Student: The target is the carrier domain of the highly reducing polyketide synthase cm3B from Cordyceps militaris: AQLLENISQLVLMQLSKLIASPVETLSAAQSLDSYGVDSLVAVELRNWVGAYLQANVPLMVLRGTSSIHELAKIIAKES

The starting nanobody, numbered sequentially along its chain, is: QVQLQESGGGLVQAGGSLRLSCAASGTPISSNRLGWYRQAPGKERELVAGINLEGKTFYADSVKGRFTISRDNAKNTVYLQMNSLKPEDTAVYYCAVIVYSKRSGRSAYTYWGQGTQVTVSS

This is the structural model for those sequences.
């Protein structure tokens, strides 16, 4: 619960930087495809997740329909 | 300098339609990430629809199937077609153009319009 919420917030903050959308405009309940993650953003996000959260997430997940909350679950399992 | 001007807002009955326009100057919209955002009273501004750098459209879950974003690169104008409007869609709608700096690799800057009011009565 707390771990997943912390991971979700960190991902939102990084996504906010990558798509230049203030973090308060983003929700962990929204799907990643609802934010229009392109190949540039997906690669940058995967690299960041690997470096800072020590998890390897496939690009397919980052460009798919998973919510940011669901991504946090994947990250928690892979770290 | 980048300037954005929205138009097309107004009062509409639930179930109705509106089409918003955003005229951009100072940067071609064809090479930028584009977004429509909205802000209801007392709430945070939220991303509603956009076109990413690959040219793919995307939508918030709450508007999928009802809203359609498009653009006319020759007119440097972005549109948001809003159908099946609900009272929950009542908000000020903002156009956004996101410009990436290739020299810094990760820098992006968002230019905002002044907003146009959409009011959906029940």

Tutor: All structures and binding effects here are computed estimates that only experiments could confirm.

Student: Does the F58W/A108L mutant lose affinity for the target?

Tutor: Yes, it is predicted to, so the starting design remains the running best. In CDR2, Trp58 still rests on the target's Tyr35 and Gly36, but loses Phe58's contact with Ser34. In CDR3, Leu108 reaches the target's Leu18, where alanine only grazed Ala20. The binder shifts, trading several framework contacts, perhaps to accommodate the larger side chains.

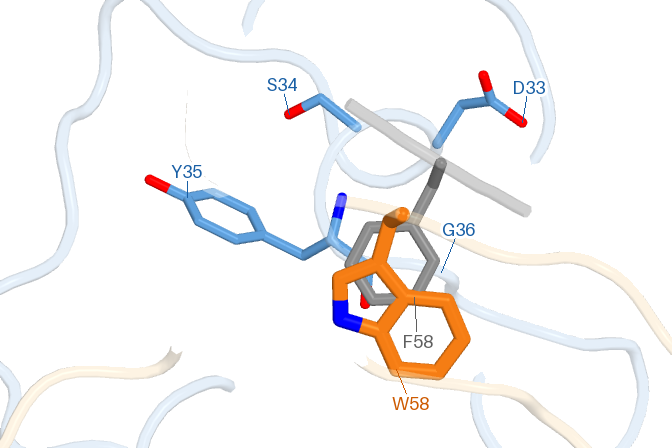
F58W beside the target's Asp33, Ser34, Tyr35 and Gly36, with the old side chain gray, the new one orange and target residues blue. The close-ups each come from a single predicted structure, whose polar contacts are dashed; the text follows the consensus of the predictions, so the two can differ.

Student: Does R33Y/K102R favour binding or disfavour it?

Tutor: The prediction favours it, and it becomes the running best. In CDR1, Arg33 lay against the target's Ile19 and hydrogen-bonded to the backbone of Tyr35 and Gly36. Tyr33 touches all three but keeps only the Tyr35 bond. Position 102 in CDR3 makes no lasting contact either way. The binder shifts, and its framework Tyr37 leaves the target's Ser21 and Thr25 to bond with Ile19's backbone and touch Ala20. That reseating may help, but neither edit can be credited alone.

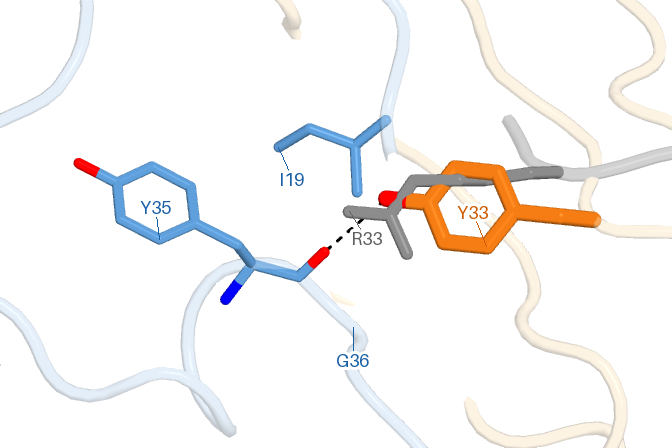
R33Y with the target's Ile19, Tyr35 and Gly36.

Student: Is Y100L/R106M predicted to be the better binder?

Tutor: No, far worse, with no reliable bound structure, so both edits are dropped. In CDR3, Tyr100 hydrogen-bonds to the target's Leu18 backbone and lies against Leu18 and Val41. Leucine has neither its ring nor its hydroxyl. Since the running best's Arg106 has no stable contact to lose, the tyrosine is the likelier cause.

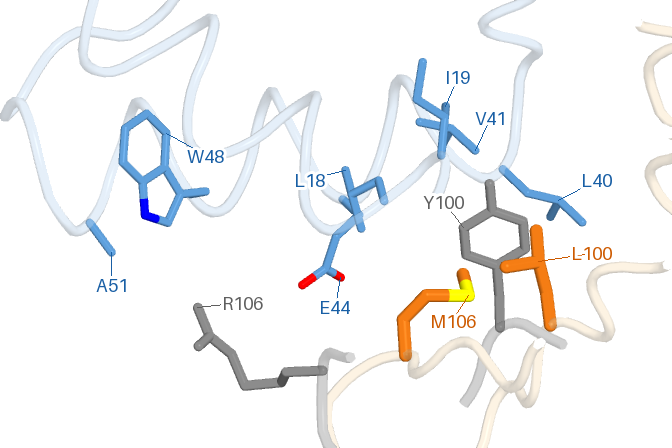
Y100L/R106M near the target's Leu18, Leu40, Val41 and Glu44.

Student: Does Y33R/R106I make this a weaker binder?

Tutor: No, a much stronger one by prediction, and it is the new running best, with Arg102 carried along. Restoring Arg33 recovers the bond to the target's Gly36 backbone. Ile106 settles against the target's Leu40 and Glu44, where arginine had no settled partner. The binder's Tyr100 also reaches Leu40, and its Ile98 reaches Ala20. Covering Leu40 with nonpolar groups plausibly helps, though the restored bond may share the credit.

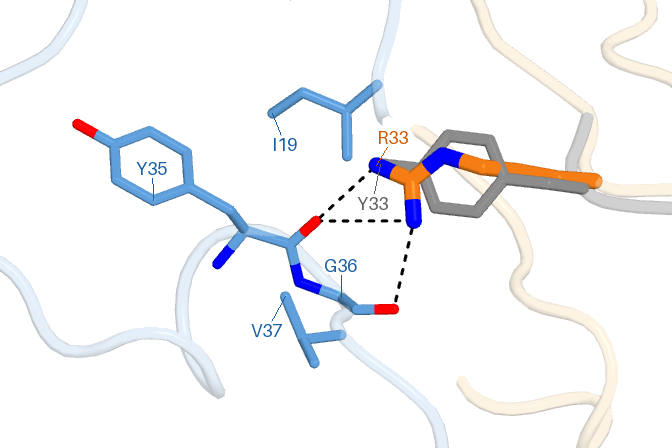
Y33R with the target's Ile19, Tyr35, Gly36 and Val37.

Student: Is binding diminished in the N52H/R102E mutant?

Tutor: Yes, predicted binding falls sharply, and neither edit stays. Asn52 in CDR2 hydrogen-bonds to the target's Gly36 backbone and touches Asp38. His52 touches both without that bond. The binder's Arg102 only brushes the target's Leu40, and Glu102 loses even that. The missing bond may matter, as may adding negative charge against an acidic target.

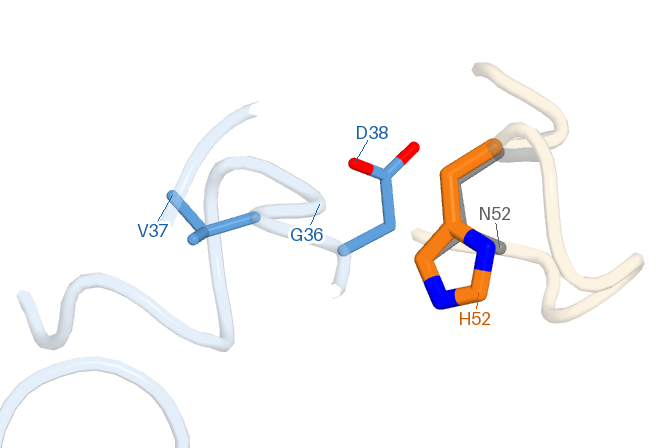
N52H beside the target's Gly36, Val37 and Asp38.

Student: If we swap in L53F/Y59R, does the binder hold on any differently?

Tutor: Yes, its modelled hold is much weaker, so the running best stands. In CDR2, Leu53 bonds through its backbone to the target's Asp38 and nestles against Asp38 and Leu40. Phe53 keeps the bond but packs only against Leu40, while Arg59 loses tyrosine's faint contact with the target's Ser34. The binder's Ile106 also leaves Leu40, and its Glu46 leaves Thr25. The ring may disturb the fit around Leu40.

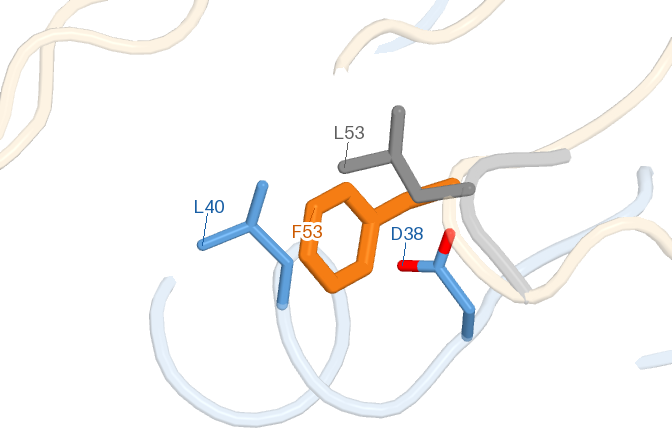
L53F with the target's Asp38 and Leu40.

Student: Does K56N/Y100A lose affinity?

Tutor: Yes, a great deal is predicted to go, and the mutant is set aside. Lys56 in CDR2 forms a salt bridge with the target's Asp33, which neutral asparagine cannot replace. Ala100 gives up tyrosine's bond to the target's Leu18 and its packing on Leu40 and Val41. The binder shifts, and its Tyr37 and Trp112 come off the target's Ala20. Either edit could be costly.

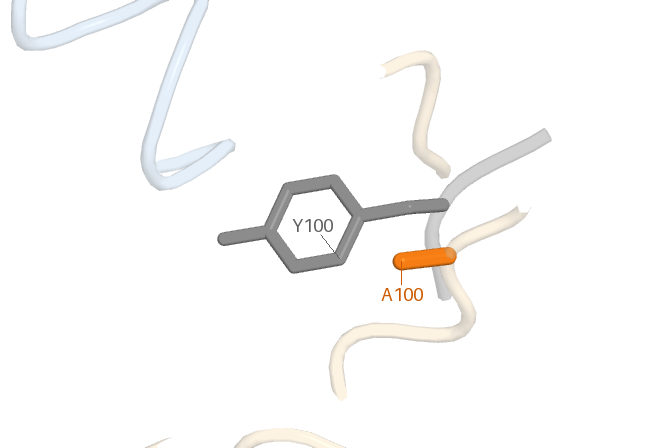
Y100A, with the old binder laid onto the new pose and no target residue close enough to draw.

Student: Does E54H/I106R favour binding or disfavour it?

Tutor: It is strongly disfavoured in the prediction, which finds no convincing complex, so we keep the running best. Glu54 in CDR2 touches the target's Asp38, hydrogen-bonds to Ser39's side chain and backbone, and forms a salt bridge with Arg63. Histidine lacks the negative charge suited to that site. The other edit removes the isoleucine covering the target's Leu40, so the blame cannot be divided.

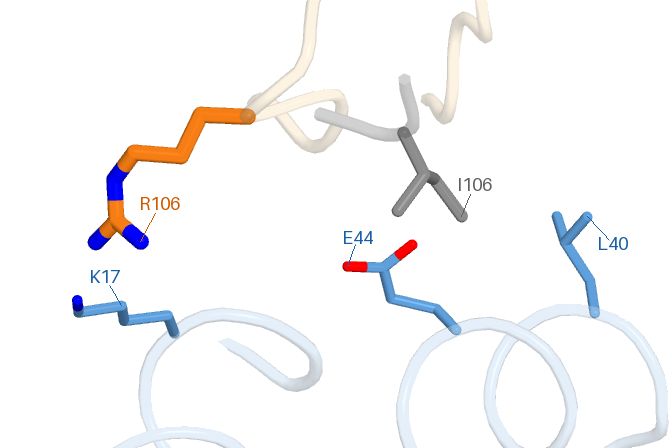
I106R, laid onto the earlier pose, near the target's Lys17, Leu40 and Glu44.

Student: Is R33H/Y100F predicted to bind better?

Tutor: No, much worse, with no dependable pose, and it is not kept. Histidine is probably too short to reproduce Arg33's bonds to the target's Tyr35 and Gly36. Phe100 retains a ring but lacks the hydroxyl that bonds to the target's Leu18. Both edits thus threaten bonds to the target's backbone.

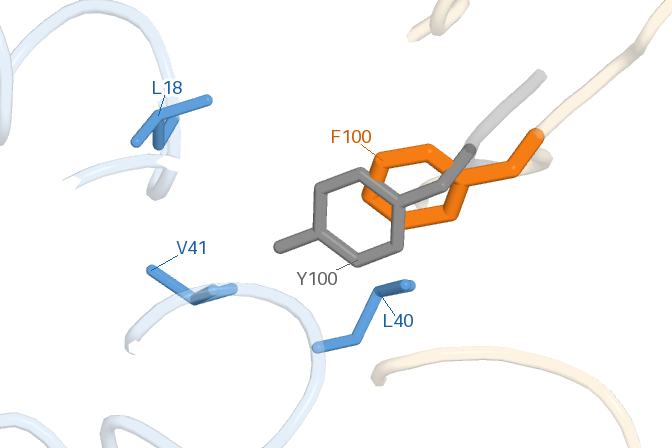
Y100F, laid onto the earlier pose, with the target's Leu18, Leu40 and Val41.

Student: Does Y100A/A108G make the binder weaker?

Tutor: Yes, far weaker in the model, so both edits are discarded. Ala100 again makes no lasting contact, and Gly108 loses alanine's light touch on the target's Lys17 and Leu18. The binder shifts, and its Arg33 loses the target's Ile19 and the Gly36 bond. With Lys56 retained this time, suspicion falls more heavily on removing Tyr100, though glycine could also loosen CDR3.

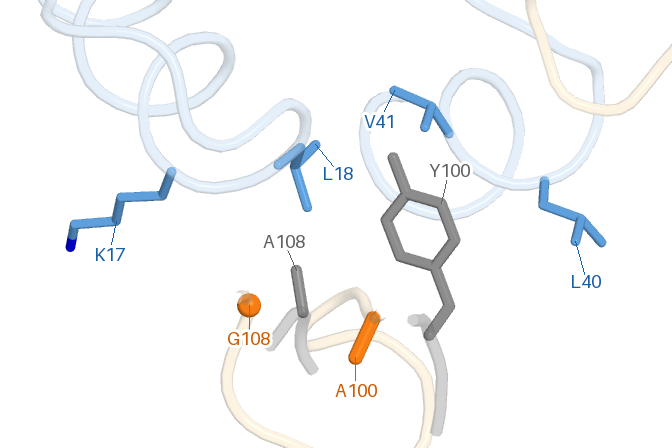
Y100A/A108G near the target's Lys17, Leu18, Leu40 and Val41.

Student: Is binding diminished with L53R/I106N?

Tutor: Yes, the computed binding is weaker, and the running best is unchanged. Arg53 still touches the target's Leu40 but loses both the packing and the backbone bond to Asp38, despite their opposite charges. Asn106 holds neither Leu40 nor Glu44 on the target. The binder's Lys56 adds a bond to the target's Asp33 backbone, but polar replacements seem to suit the Leu40 patch poorly.

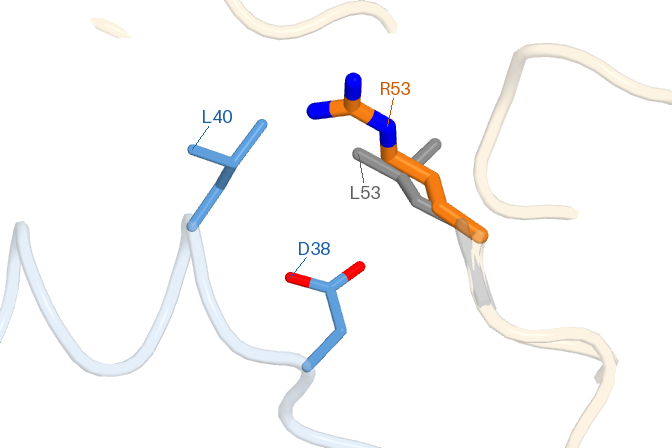
L53R beside the target's Asp38 and Leu40.

Student: With R33L/L53W swapped in, does the hold change?

Tutor: Yes, the predicted hold is far poorer, with no trustworthy placement, so neither edit survives. Leu33 might still touch the target's Ile19, but its side chain cannot hydrogen-bond to Tyr35 or Gly36. Trp53 may be too bulky for leucine's place beside the target's Asp38 and Leu40.

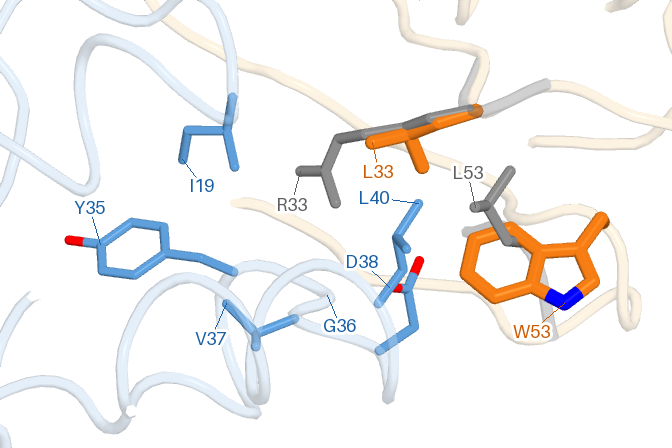
R33L/L53W, laid onto the earlier pose, with the target's Ile19, Tyr35, Gly36, Asp38 and Leu40.

Student: Does the I98R/I106R mutant lose affinity?

Tutor: Yes, the predicted loss is large, and we pass it over. In CDR3, Ile98 lies against the target's Ile19 and Ala20. Arg98 keeps Ala20 and gains backbone bonds to Lys17 and Leu18, but gives up Ile19. Arg106 finds no stable partner, and the binder's Tyr100 loses the target's Val41. The new bonds apparently cannot repay the lost nonpolar packing.

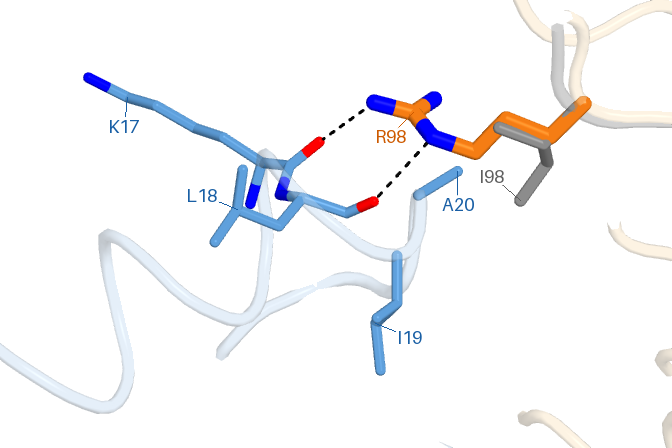
I98R with the target's Lys17, Leu18, Ile19 and Ala20.

Student: Does E54L/Y100F favour binding or disfavour it?

Tutor: It disfavours predicted binding heavily, leaving no credible pose, so the running best stays. Leu54 cannot reproduce glutamate's bonds to the target's Ser39 or its salt bridge with Arg63, and Phe100 cannot supply the bond to Leu18. Nonpolar groups of similar size seem insufficient, although the two effects are not separated.

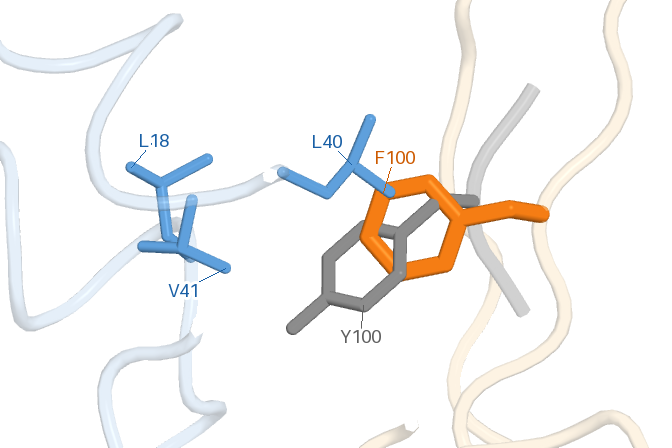
Y100F, laid onto the earlier pose, beside the target's Leu18, Leu40 and Val41.

Student: Is L53Y/F58W predicted to be the better binder?

Tutor: No, far worse, and it goes no further. Tyr53, like phenylalanine, keeps the backbone bond to the target's Asp38 but packs only against Leu40. Trp58 touches the target's Tyr35 and Gly36, just as Phe58 does. A few contacts appear elsewhere, but the binder's Ile106 loses the target's Leu40 and Glu44. Again, a ring at 53 may unsettle that patch.

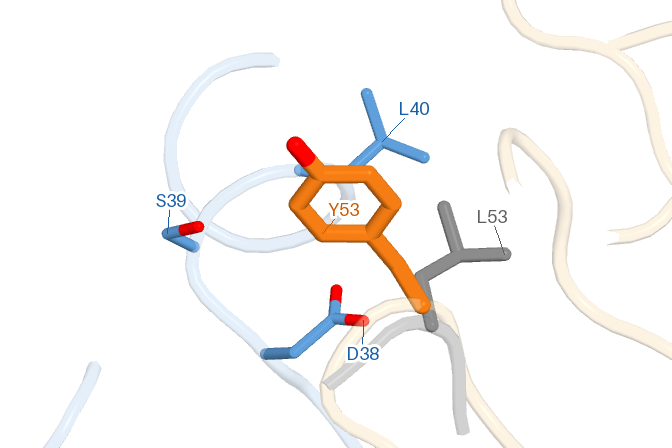
L53Y near the target's Asp38, Ser39 and Leu40.

Student: Does R33H/L53P make this a weaker binder?

Tutor: Yes, it is expected to be much weaker, and is not carried forward. The binder adopts a different pose, with His33 against the target's Val61 and Gly64, in place of arginine's Ile19, Tyr35 and Gly36. Pro53 makes no consistent contact. Proline has no backbone NH and constrains the loop, which may explain losing the bond to the target's Asp38.

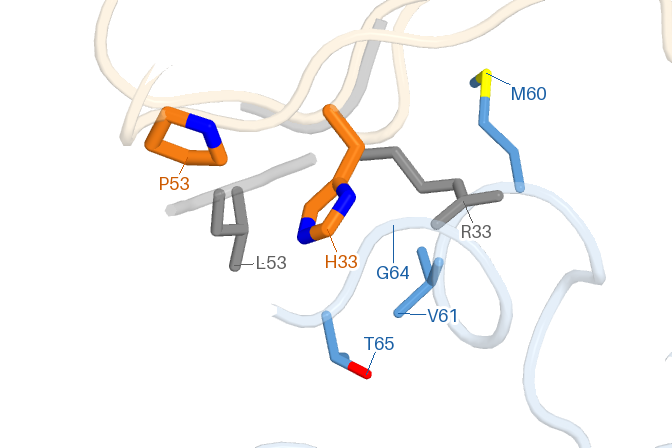
R33H/L53P, with the old binder laid onto the new pose, near the target's Met60, Val61, Gly64 and Thr65.

Student: Is binding diminished in N52Y/L53V?

Tutor: Yes, severely by prediction, and no well-defined complex emerges, so the running best remains. Tyr52 is much larger than the asparagine that bonds to the target's Gly36, while Val53 has less reach than leucine toward Asp38 and Leu40. This stretch of CDR2 seems to need a close fit.

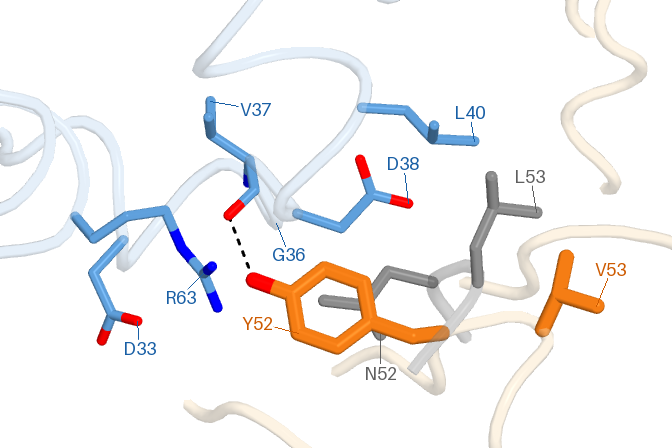
N52Y/L53V with the target's Gly36, Val37, Asp38 and Leu40.

Student: If we swap in Y100G/I106V, does the binder hold on differently?

Tutor: Yes, it is predicted to lose much of its hold, with no reliable pose, so neither edit is kept. Glycine removes the whole side chain that meets the target's Leu18, Leu40 and Val41. Valine shortens Ile106, beside the target's Leu40 and Glu44, by just one carbon. The tyrosine is the likelier cause, leaving valine's own effect unknown.

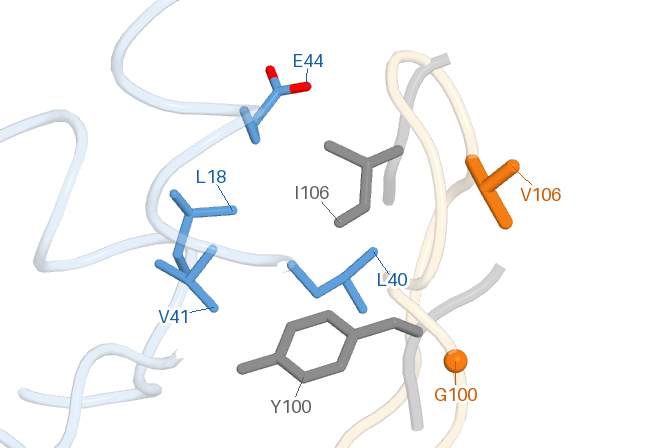
Y100G/I106V, laid onto the earlier pose, near the target's Leu18, Leu40, Val41 and Glu44.

Student: Which design comes out best overall?

Tutor: The one reached with Y33R/R106I. With Arg33 restored, it differs from the start only by K102R/R106I. It is predicted to bind far better than the start, with a confidently modelled interface. Its sequence is: QVQLQESGGGLVQAGGSLRLSCAASGTPISSNRLGWYRQAPGKERELVAGINLEGKTFYADSVKGRFTISRDNAKNTVYLQMNSLKPEDTAVYYCAVIVYSRRSGISAYTYWGQGTQVTVSS

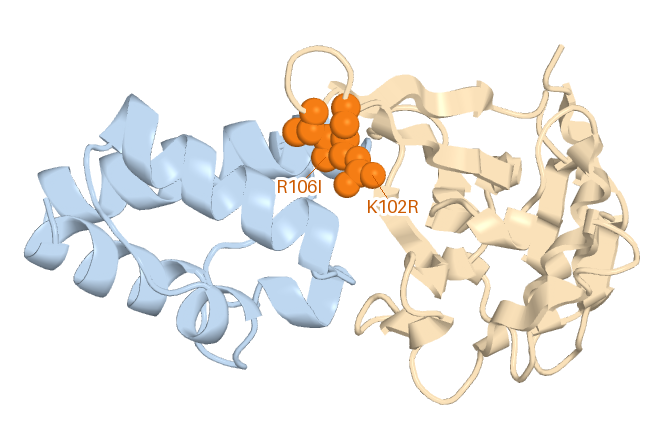
The final complex, with the target pale blue, the binder pale orange and the side chains that differ from the start as orange spheres.

Student: What does this target want from a binder?

Tutor: The edits came in pairs, so individual roles are inferred. The predictions favour side chains that hydrogen-bond to the target's backbone: the binder's Arg33 to Tyr35 and Gly36, Asn52 to Gly36, and Tyr100 to Leu18. Tyrosine is also workable at 33, but every mutant lacking Tyr100 fares far worse. They favour an acid at 54 for the target's Ser39 and Arg63, and a base at 56 for its Asp33.

They also favour nonpolar packing, with the binder's Leu53, Ile106 and Tyr100 ring around the target's Leu40, Ile98 against Ile19 and Ala20, and Phe58 against Tyr35 and Gly36. The binder's framework adds Tyr37 and Trp112 at the target's Ala20.

The predictions argue against rings or proline at 53, polar residues at 98 or 106, larger side chains at 52 or 58, histidine or leucine at 33, and removing Glu54's charge or Tyr100's hydroxyl.